The target was a putative antitoxin of a toxin-antitoxin system, YdaS/YdaT, from Giesbergeria (possibly a single domain of it).

Target sequence: MNPIPIEARRELAKKSGIGDDYLYQVLTRRKPASLELCINLERESQRAITCEDLRPDIDWAYLRGTAKATTTEQGAGHA

Starting nanobody, numbered sequentially along the chain: QVQLQESGGGLVQPGGSLRLSCAASGRTSSDYPMSWFRQAPGKEREFVAVALWGGDRTFYADSVQGRFTVSRDDAKNTVYLQMNSLKPEDTAVYYCAITKDYGYYSDKYYWGQGTQVTVSS

The predicted pose of the binder on its target:
């Protein structure tokens, strides 16, 4: 996953109440994002960054209620 | 190797609207974020908005959120900034930028030449 431009990253970190360095490490996959952080980053980024971007290993479609009944594995591979 | 040309700036009354355009030429990709920045006289350049990968994902500085909308037309390699409810504090030279490289402490950008926006009664 590509990081976001540094000025947008700094604004998002401020809005999210986390360190800019920590956000960089999360976006570059150097540190895992907790599920709570995923939700907060999606909220504070106005959905520019999504839970699916941060944790593609989680079945977010099921959690959102948008999963298809039997066949939803696209892009949800393990890291 | 990427060239950017902004247009659409001008003089407008408070509460008015302008639409800025930035046409990209050279080697480009929808995978690179396209951003708007602005610089008022005597101030540092500041972030305004970004259209992330493919343009569906947008993020704004607090000072413009709800008033400005960034969008992109990948077929034309063009990013737009729709500016509504303009205020005198929006007066600045507006720059378009494409992220070339991401850095820990600074990014590298391709920059446009800038277009002047003046909001004055």
């Amino acid at each position: 996953m590509n990081p976001i431009p540094i000025e947008a990253r700094r604004e998002l970190a401020k809005k999210s109440g986390i360190g800019d360095d920590y956000l960089y490490q999360v976006l570059t996959r150097r540190k895992p994002a907790s599920l709570e952080l995923c939700i907060n980053l999606e909220r504070e980024s106005q959905r520019a960054i999504t839970c699916e971007d941060l944790r593609p290993d989680i079945d977010w479609a099921y959690l959102r209620g948008t999963a298809k009944a039997t066949t939803t594995e696209q892009g949800a591979g393990h890291a | 190797q990427v060239q950017l040309q902004e247009s659409g700036g001008g003089l407008v009354q408070p509460g008015g609207s302008l639409r800025l355009s930035c046409a990209a030429s050279g080697r480009t990709s929808s995978d690179y974020p396209m951003s708007w920045f602005r610089q008022a006289p005597g101030k540092e350049r500041e972030f305004v908005a970004v259209a992330l990968w493919g343009g569906d994902r947008t993020f704004y500085a607090d000072s413009v959120q709800g008033r400005f909308t960034v969008s992109r037309d990948d077929a034309k390699n063009t990013v737009y900034l729709q500016m509504n409810s303009l205020k005198p504090e929006d007066t600045a030279v507006y720059y378009c930028a494409i992220t070339k490289d991401y850095g820990y402490y600074s990014d590298k950008y391709y920059w446009g030449q800038g277009t002047q926006v003046t909001v004055s009664s």

Every structure and binding outcome here came from prediction, and nothing was measured experimentally.

Candidate 1 mutated the nanobody's phenylalanine 59 to lysine and threonine 99 to leucine, for a large predicted loss against the starting design, the first incumbent. Phe59, in CDR2, had rested against target Ala8, Glu11, Leu12, Lys15 and Ser45, while Thr99, in CDR3, only grazed target Pro5. No reliable complex was modelled. A charge beside target Leu12 and Lys15 may have been unfavorable, but the two mutations could not be separated.

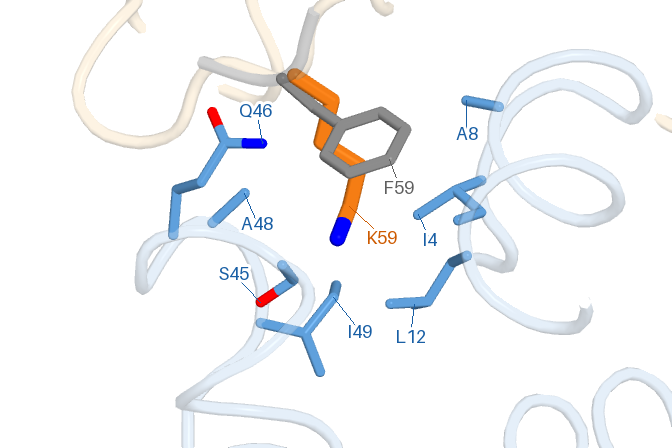
Phenylalanine 59 to lysine, overlaid on the earlier pose near target Ala8, Leu12 and Ser45, with the old side chain gray, the new one orange and target residues blue. Throughout, dashed lines are the polar contacts of just the one model drawn; the text follows the consensus of the predictions, so the two can differ.

Candidate 2, with arginine 57 to aspartate and phenylalanine 59 to tryptophan, came out far behind in the prediction. Arg57, in CDR2, had formed a salt bridge with target Asp53 and a hydrogen bond to the backbone of target Ala48. Aspartate would replace that attraction with repulsion, and tryptophan might crowd the Phe59 site. Either could explain why the pose became uncertain.

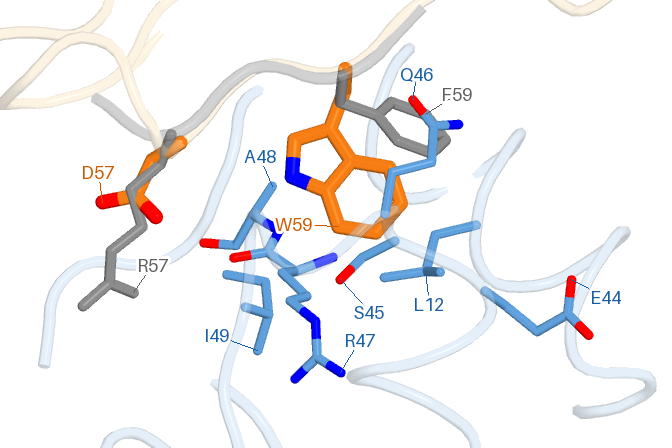
Arginine 57 to aspartate and phenylalanine 59 to tryptophan, overlaid on the earlier pose near target Leu12, Ser45 and Ala48.

Candidate 3 changed only phenylalanine 59 to isoleucine and was predicted to bind more tightly. Ile59 kept target Ala8 and Glu11, gave up Leu12, Lys15 and Ser45, and reached Ala48. Elsewhere, nanobody Asp62 gained a salt bridge with target Lys14, and nanobody Val50 left target Pro5. A compact hydrophobic side chain may have let the nanobody sit better against the helix carrying Ala8. This candidate became the incumbent.

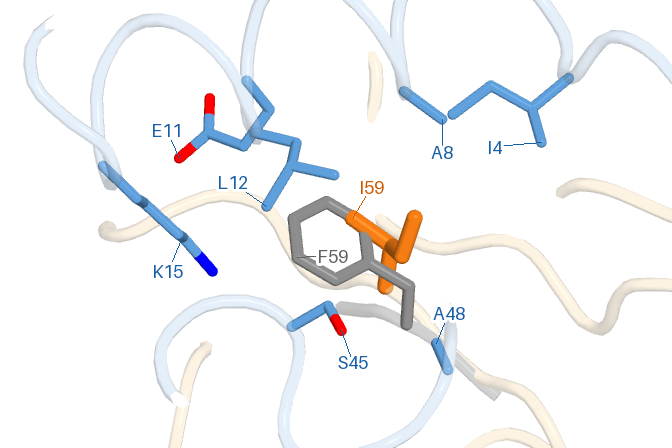
Phenylalanine 59 to isoleucine, with target Ala8, Glu11, Leu12 and Ala48.

Candidate 4 combined leucine 52 to asparagine, threonine 99 to asparagine and tyrosine 102 to phenylalanine, and the predicted effect was strongly negative. Leu52, in CDR2, had touched target Ile4, and Thr99 had skimmed Pro5. Tyr102, in CDR3, had covered target Pro3, Ile4 and Pro5 and hydrogen-bonded to the Pro3 backbone. No dependable pose emerged, perhaps because asparagines suited this nonpolar loop poorly, or because the tyrosine hydroxyl was gone.

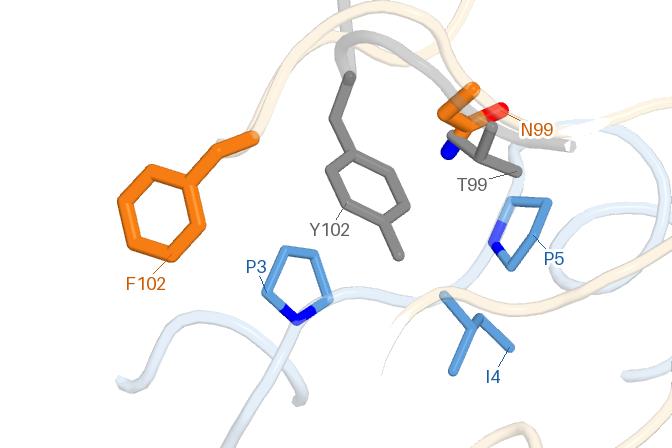
Threonine 99 to asparagine and tyrosine 102 to phenylalanine, overlaid on the earlier pose beside target Pro3, Ile4 and Pro5.

In candidate 5, tyrosine 104 to valine and tyrosine 105 to phenylalanine gave a large predicted loss. Tyr104 had lain against target Tyr24, whereas Val104 met Leu27 and made a backbone hydrogen bond with Ile4. Phe105 went from the tyrosine's marginal position to contact with target Arg9, Tyr24, Leu27 and Thr28. Meanwhile, nanobody Leu52 and Trp53 lost target Ile4. The more hydrophobic CDR3 appeared to shift the binding arrangement at the expense of CDR2.

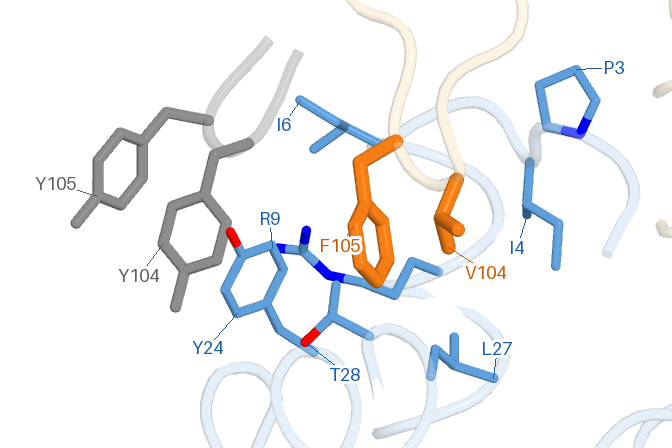
Tyrosine 104 to valine and tyrosine 105 to phenylalanine near target Ile4, Tyr24 and Leu27, with the old nanobody overlaid on the new pose.

Candidate 6, proline 33 to arginine, was far inferior by the score. Pro33, in CDR1, had sat against target Pro5, and with arginine the complex could not be modelled with confidence. A long, charged side chain probably did not fit this close nonpolar contact.

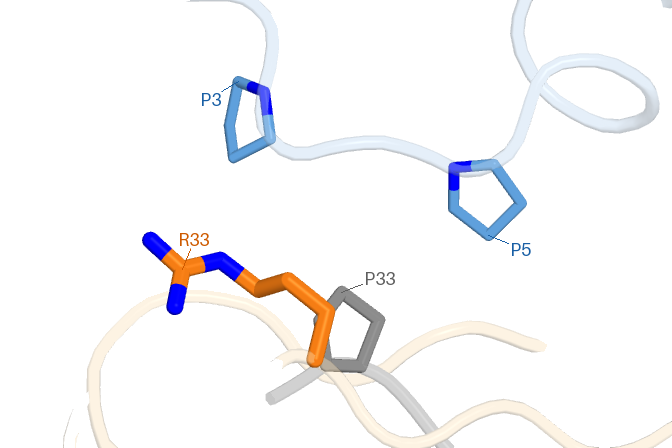
Proline 33 to arginine, beside target Pro3 and Pro5.

Candidate 7 carried tyrosine 105 to aspartate and aspartate 107 to serine, and it came out ahead in the prediction. Position 105 stayed at the edge of the interface, brushing target Ile6. Asp107, also in CDR3, had touched target Pro5 and Ile6 and hydrogen-bonded to the Ile6 backbone, but it lay close to the like charge of Glu7. Ser107 made no consistent contact in this model. Relief of that repulsion was a plausible cause, although neither mutation was tested alone. Both entered the incumbent.

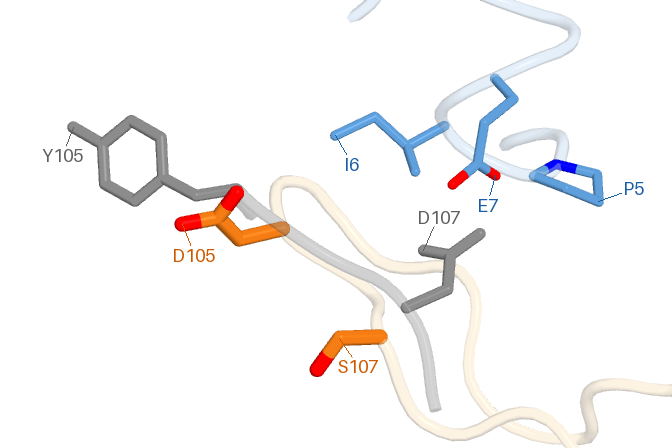
Tyrosine 105 to aspartate and aspartate 107 to serine, with target Pro5, Ile6 and Glu7.

Candidate 8, with tryptophan 53 to tyrosine, threonine 99 to isoleucine and glycine 103 to leucine, was predicted to bind much more weakly. Trp53, in CDR2, had spanned target Met1, Asn2 and Ile4, whereas Tyr53 offered only a backbone hydrogen bond to Asn2. Ile99 met target Pro5 more loosely than threonine had, and Leu103 lost the glycine's faint contact with target Arg9 and Tyr24. Reduced coverage of the target's N-terminal loop may have contributed.

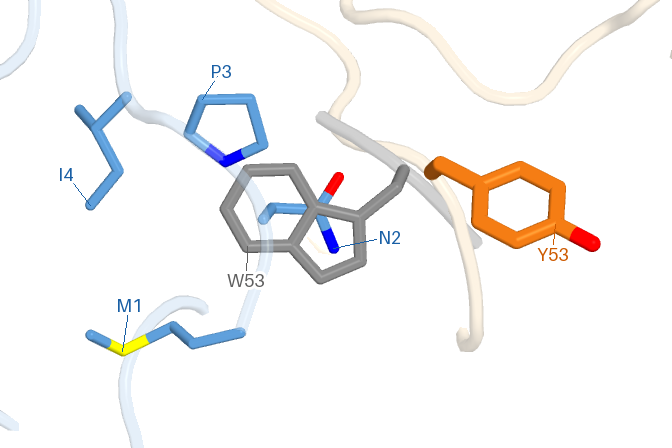
Tryptophan 53 to tyrosine, with target Met1, Asn2, Pro3 and Ile4.

Candidate 9 paired threonine 28 to isoleucine with isoleucine 59 to phenylalanine, and the result was a large predicted loss. Position 28, in CDR1, stayed clear of the target with either residue. Phe59 kept target Ala8 but exchanged Ala48 for Ser45 and Gln46. Nanobody Pro33 lost target Pro5 and Trp53 lost Ile4, suggesting that the ring had displaced the nanobody from the N-terminal loop.

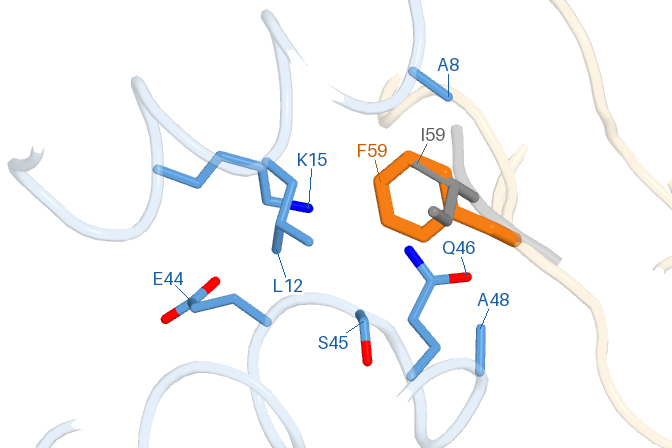
Isoleucine 59 to phenylalanine, with target Ala8, Ser45, Gln46 and Ala48.

Candidate 10, tyrosine 109 to histidine, was about level with the incumbent in the prediction and was not adopted. Both CDR3 side chains touched target Glu7 and hydrogen-bonded to it, so either polar ring seemed adequate. Framework Gln65 lost its hydrogen bond to target Gln46 without evident cost.

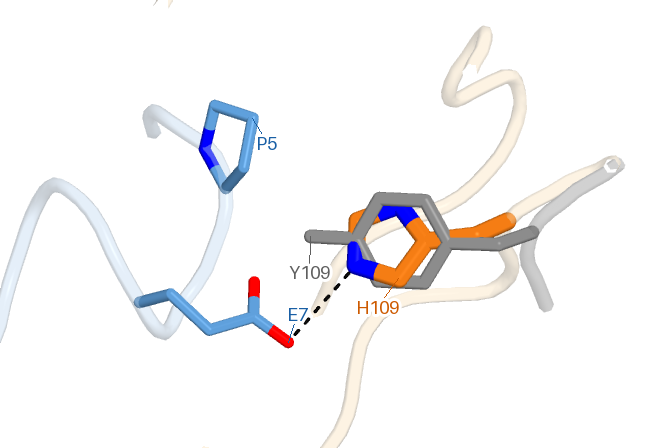
Tyrosine 109 to histidine, beside target Pro5 and Glu7.

For candidate 11, proline 33 to isoleucine, tryptophan 53 to arginine and tyrosine 104 to isoleucine, the predicted effect was strongly negative. Ile33 preserved the contact with target Pro5, but Arg53 merely brushed Asn2 and lost Met1 and Ile4. Tyr104 had touched target Arg9, Asp21 and Tyr24, hydrogen-bonding to Asp21 and, through its backbone, to Arg9. Ile104 only grazed target Ile6. The losses at nanobody positions 53 and 104 were the likelier causes.

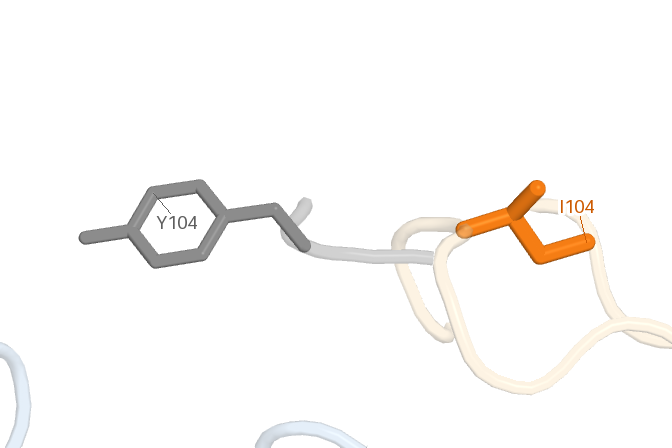
Tyrosine 104 to isoleucine, with the old nanobody overlaid on the new pose and no target residue near enough to draw.

Candidate 12 made the single mutation isoleucine 59 to phenylalanine and fell far behind in the prediction. The ring again traded target Ala48 for Ser45 and Gln46. Nanobody Pro33, Phe47 and Leu52 lost target Pro5, Glu7 and Ile4, respectively. This mutation was thus enough to account for candidate 9, and its bulk seemed to disturb contacts well beyond its own site.

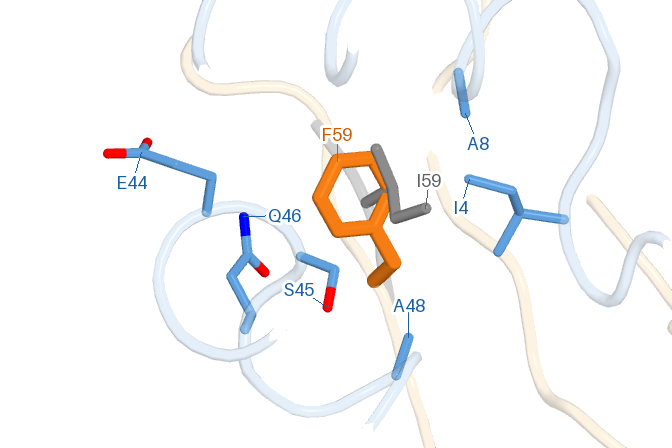
Isoleucine 59 to phenylalanine, with target Ile4, Ala8, Ser45 and Gln46.

Candidate 13 brought together threonine 58 to tyrosine, tyrosine 104 to glutamine and tyrosine 109 to histidine, for a predicted gain. Position 58, in CDR2, remained marginal to target Ser45 and Ala48, and His109 kept the bond to target Glu7. Gln104 retained target Tyr24 and the backbone hydrogen bond to Arg9 but lost Asp21. Nanobody Gly103 added a backbone hydrogen bond to target Arg9 and Trp53 reached Pro3, although nanobody Asp105 now lay near the like charge of target Asp21. Since His109 alone had been neutral, the gain probably involved position 58 or 104. All three mutations passed into the incumbent.

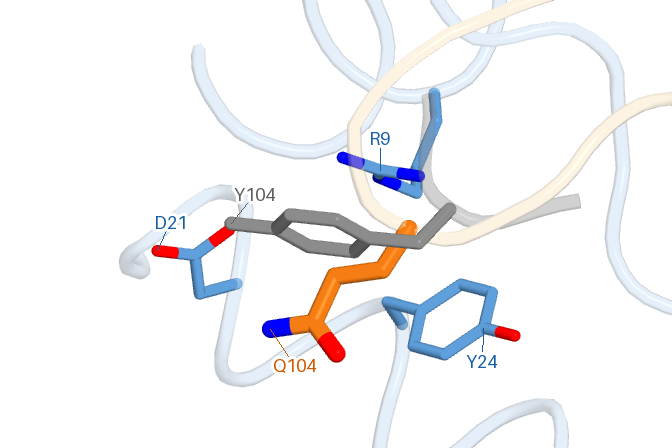
Tyrosine 104 to glutamine, with target Arg9, Asp21 and Tyr24.

Candidate 14, with isoleucine 59 to phenylalanine and histidine 109 to tyrosine, was inferior by the score. Phe59 extended from target Ala8 to Glu11, Leu12, Lys15 and Ser45. Tyr109 kept target Glu7 and added Pro5 and a hydrogen bond to the Ile6 backbone. However, nanobody Tyr102 lost target Ile4 and Pro5, and Phe47 lost Glu11. The earlier single mutations pointed to Phe59 as the cause, despite its broader contact.

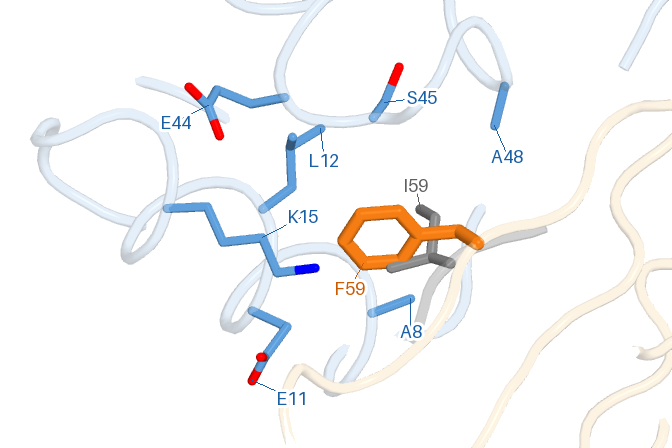
Isoleucine 59 to phenylalanine, with target Ala8, Glu11, Leu12 and Lys15.

Candidate 15 mutated aspartate 31 to threonine and serine 107 to glutamine, with no appreciable predicted change. Position 31, in CDR1, did not engage the target. In this incumbent, Ser107 touched target Ile6 and hydrogen-bonded to its backbone. Gln107 did the same and also bonded to target Glu7, while nanobody His109 lost some contact with that glutamate. Either neutral polar residue appeared acceptable, and the incumbent stood.

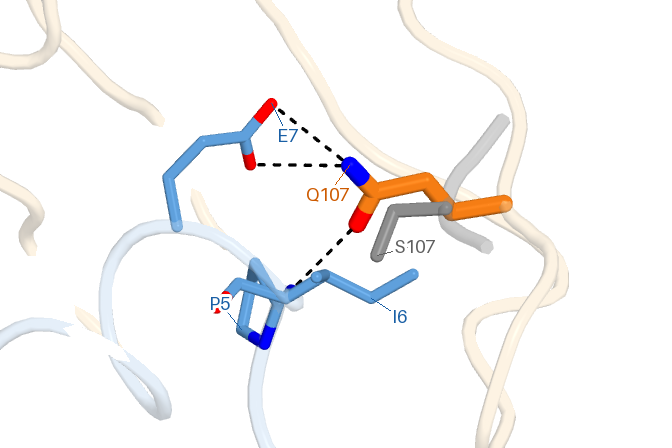
Serine 107 to glutamine, with target Pro5, Ile6 and Glu7.

Candidate 16, valine 50 to arginine with serine 106 to glutamine, was predicted to bind far more weakly. Val50, in CDR2, had lightly touched target Ala8, and Ser106, in CDR3, had skimmed target Ile6. No credible pose was obtained. Arginine may have been too large and polar for the space by Ala8, though Gln106 could not be excluded as a cause.

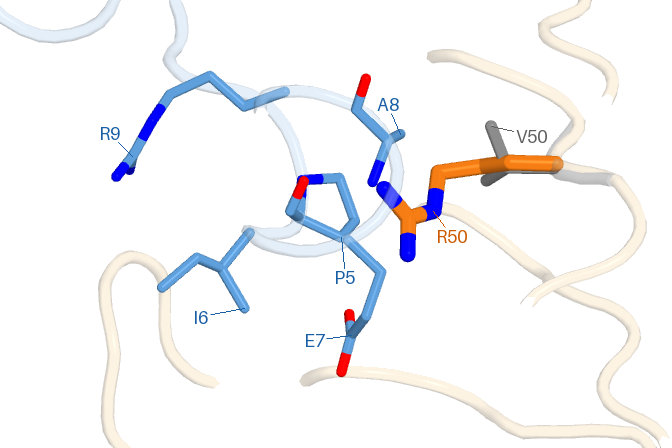
Valine 50 to arginine, overlaid on the earlier pose near target Pro5, Glu7 and Ala8.

With valine 50 to isoleucine, candidate 17 roughly tied the incumbent in the prediction. Ile50 made fuller contact with target Ala8 and reached Pro5, while nanobody Ser107 loosened against target Ile6. The site apparently tolerated a slightly larger aliphatic residue without rewarding it, and valine was retained.

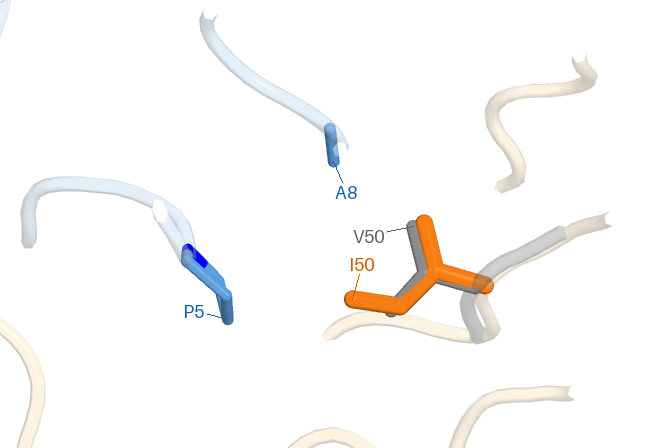
Valine 50 to isoleucine, between target Pro5 and Ala8.

Candidate 18 carried aspartate 31 to threonine alone, and its predicted effect was neutral. Neither residue held a contact with the target. The result implied that Gln107 had also been roughly neutral in candidate 15, and the incumbent was kept.

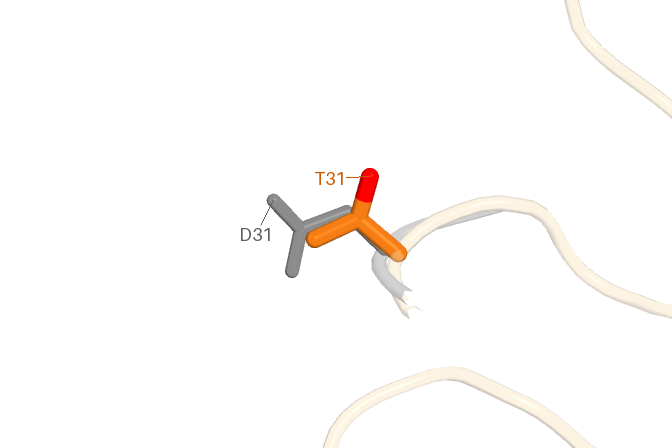
Aspartate 31 to threonine, with no target residue near enough to draw.

Candidate 19 combined leucine 52 to proline, tyrosine 58 to methionine and tyrosine 102 to histidine, and it came out far behind in the prediction. Pro52 lost the leucine's contact with target Ile4, and Met58 stayed peripheral. His102 kept target Pro3 but lost Ile4 and Pro5, and nanobody Phe47 left target Glu11. A looser hold on the N-terminal loop was again the likely explanation, although no single mutation could be blamed.

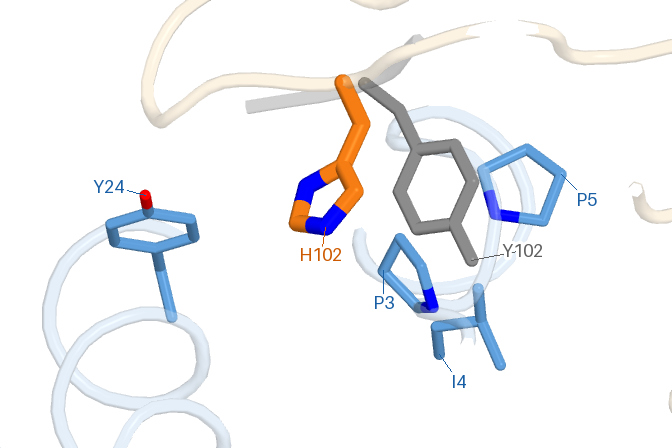
Tyrosine 102 to histidine, with target Pro3, Ile4 and Pro5.

The best design overall was candidate 13, which differed from the starting nanobody at Tyr58, Ile59, Gln104, Asp105, Ser107 and His109. It showed a large predicted gain over the start, and its interface was modelled with confidence.

Final sequence: QVQLQESGGGLVQPGGSLRLSCAASGRTSSDYPMSWFRQAPGKEREFVAVALWGGDRYIYADSVQGRFTVSRDDAKNTVYLQMNSLKPEDTAVYYCAITKDYGQDSSKHYWGQGTQVTVSS

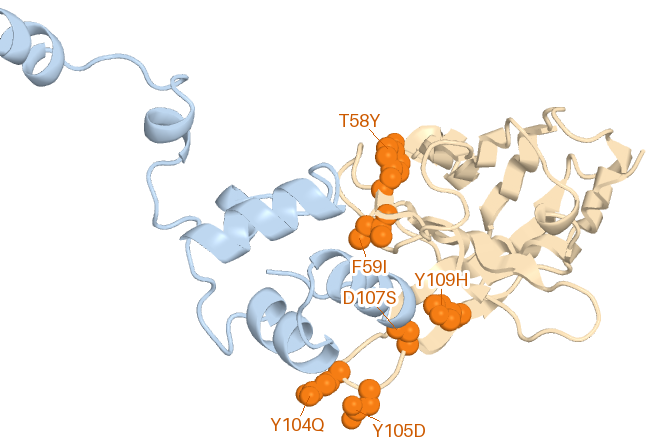
The whole final complex, with the target pale blue, the nanobody pale orange and the side chains that differ from the start as orange spheres.

Overall, the predictions favored close, largely nonpolar coverage of the target's N-terminal loop, Asn2 to Pro5, by nanobody Pro33, Leu52, Trp53, Thr99 and Tyr102. Every candidate that altered these residues fared much worse, although only position 33 was changed alone. Against target Ala8, the predictions favored compact aliphatic residues: isoleucine at nanobody position 59, and valine or isoleucine at 50. Target Glu7, also contacted by framework Phe37 and Phe47, was suited by histidine or tyrosine at nanobody position 109 and by neutral serine or glutamine at 107. Polar anchors persisted from nanobody Arg57 to target Ala48 and Asp53, from Asp62 and Gln65 to target Lys15, and from the backbone at 104 to target Arg9. Glutamine or tyrosine at 104 also maintained contact with target Tyr24.

The clearest things to avoid were phenylalanine at nanobody position 59 and arginine at 33. Combined mutations also argued, less directly, against arginine at 50, aspartate at 57 or 107, and branched aliphatic residues at 104. Broader contact at one site brought no predicted benefit when it came with a looser hold on the target's N-terminal loop.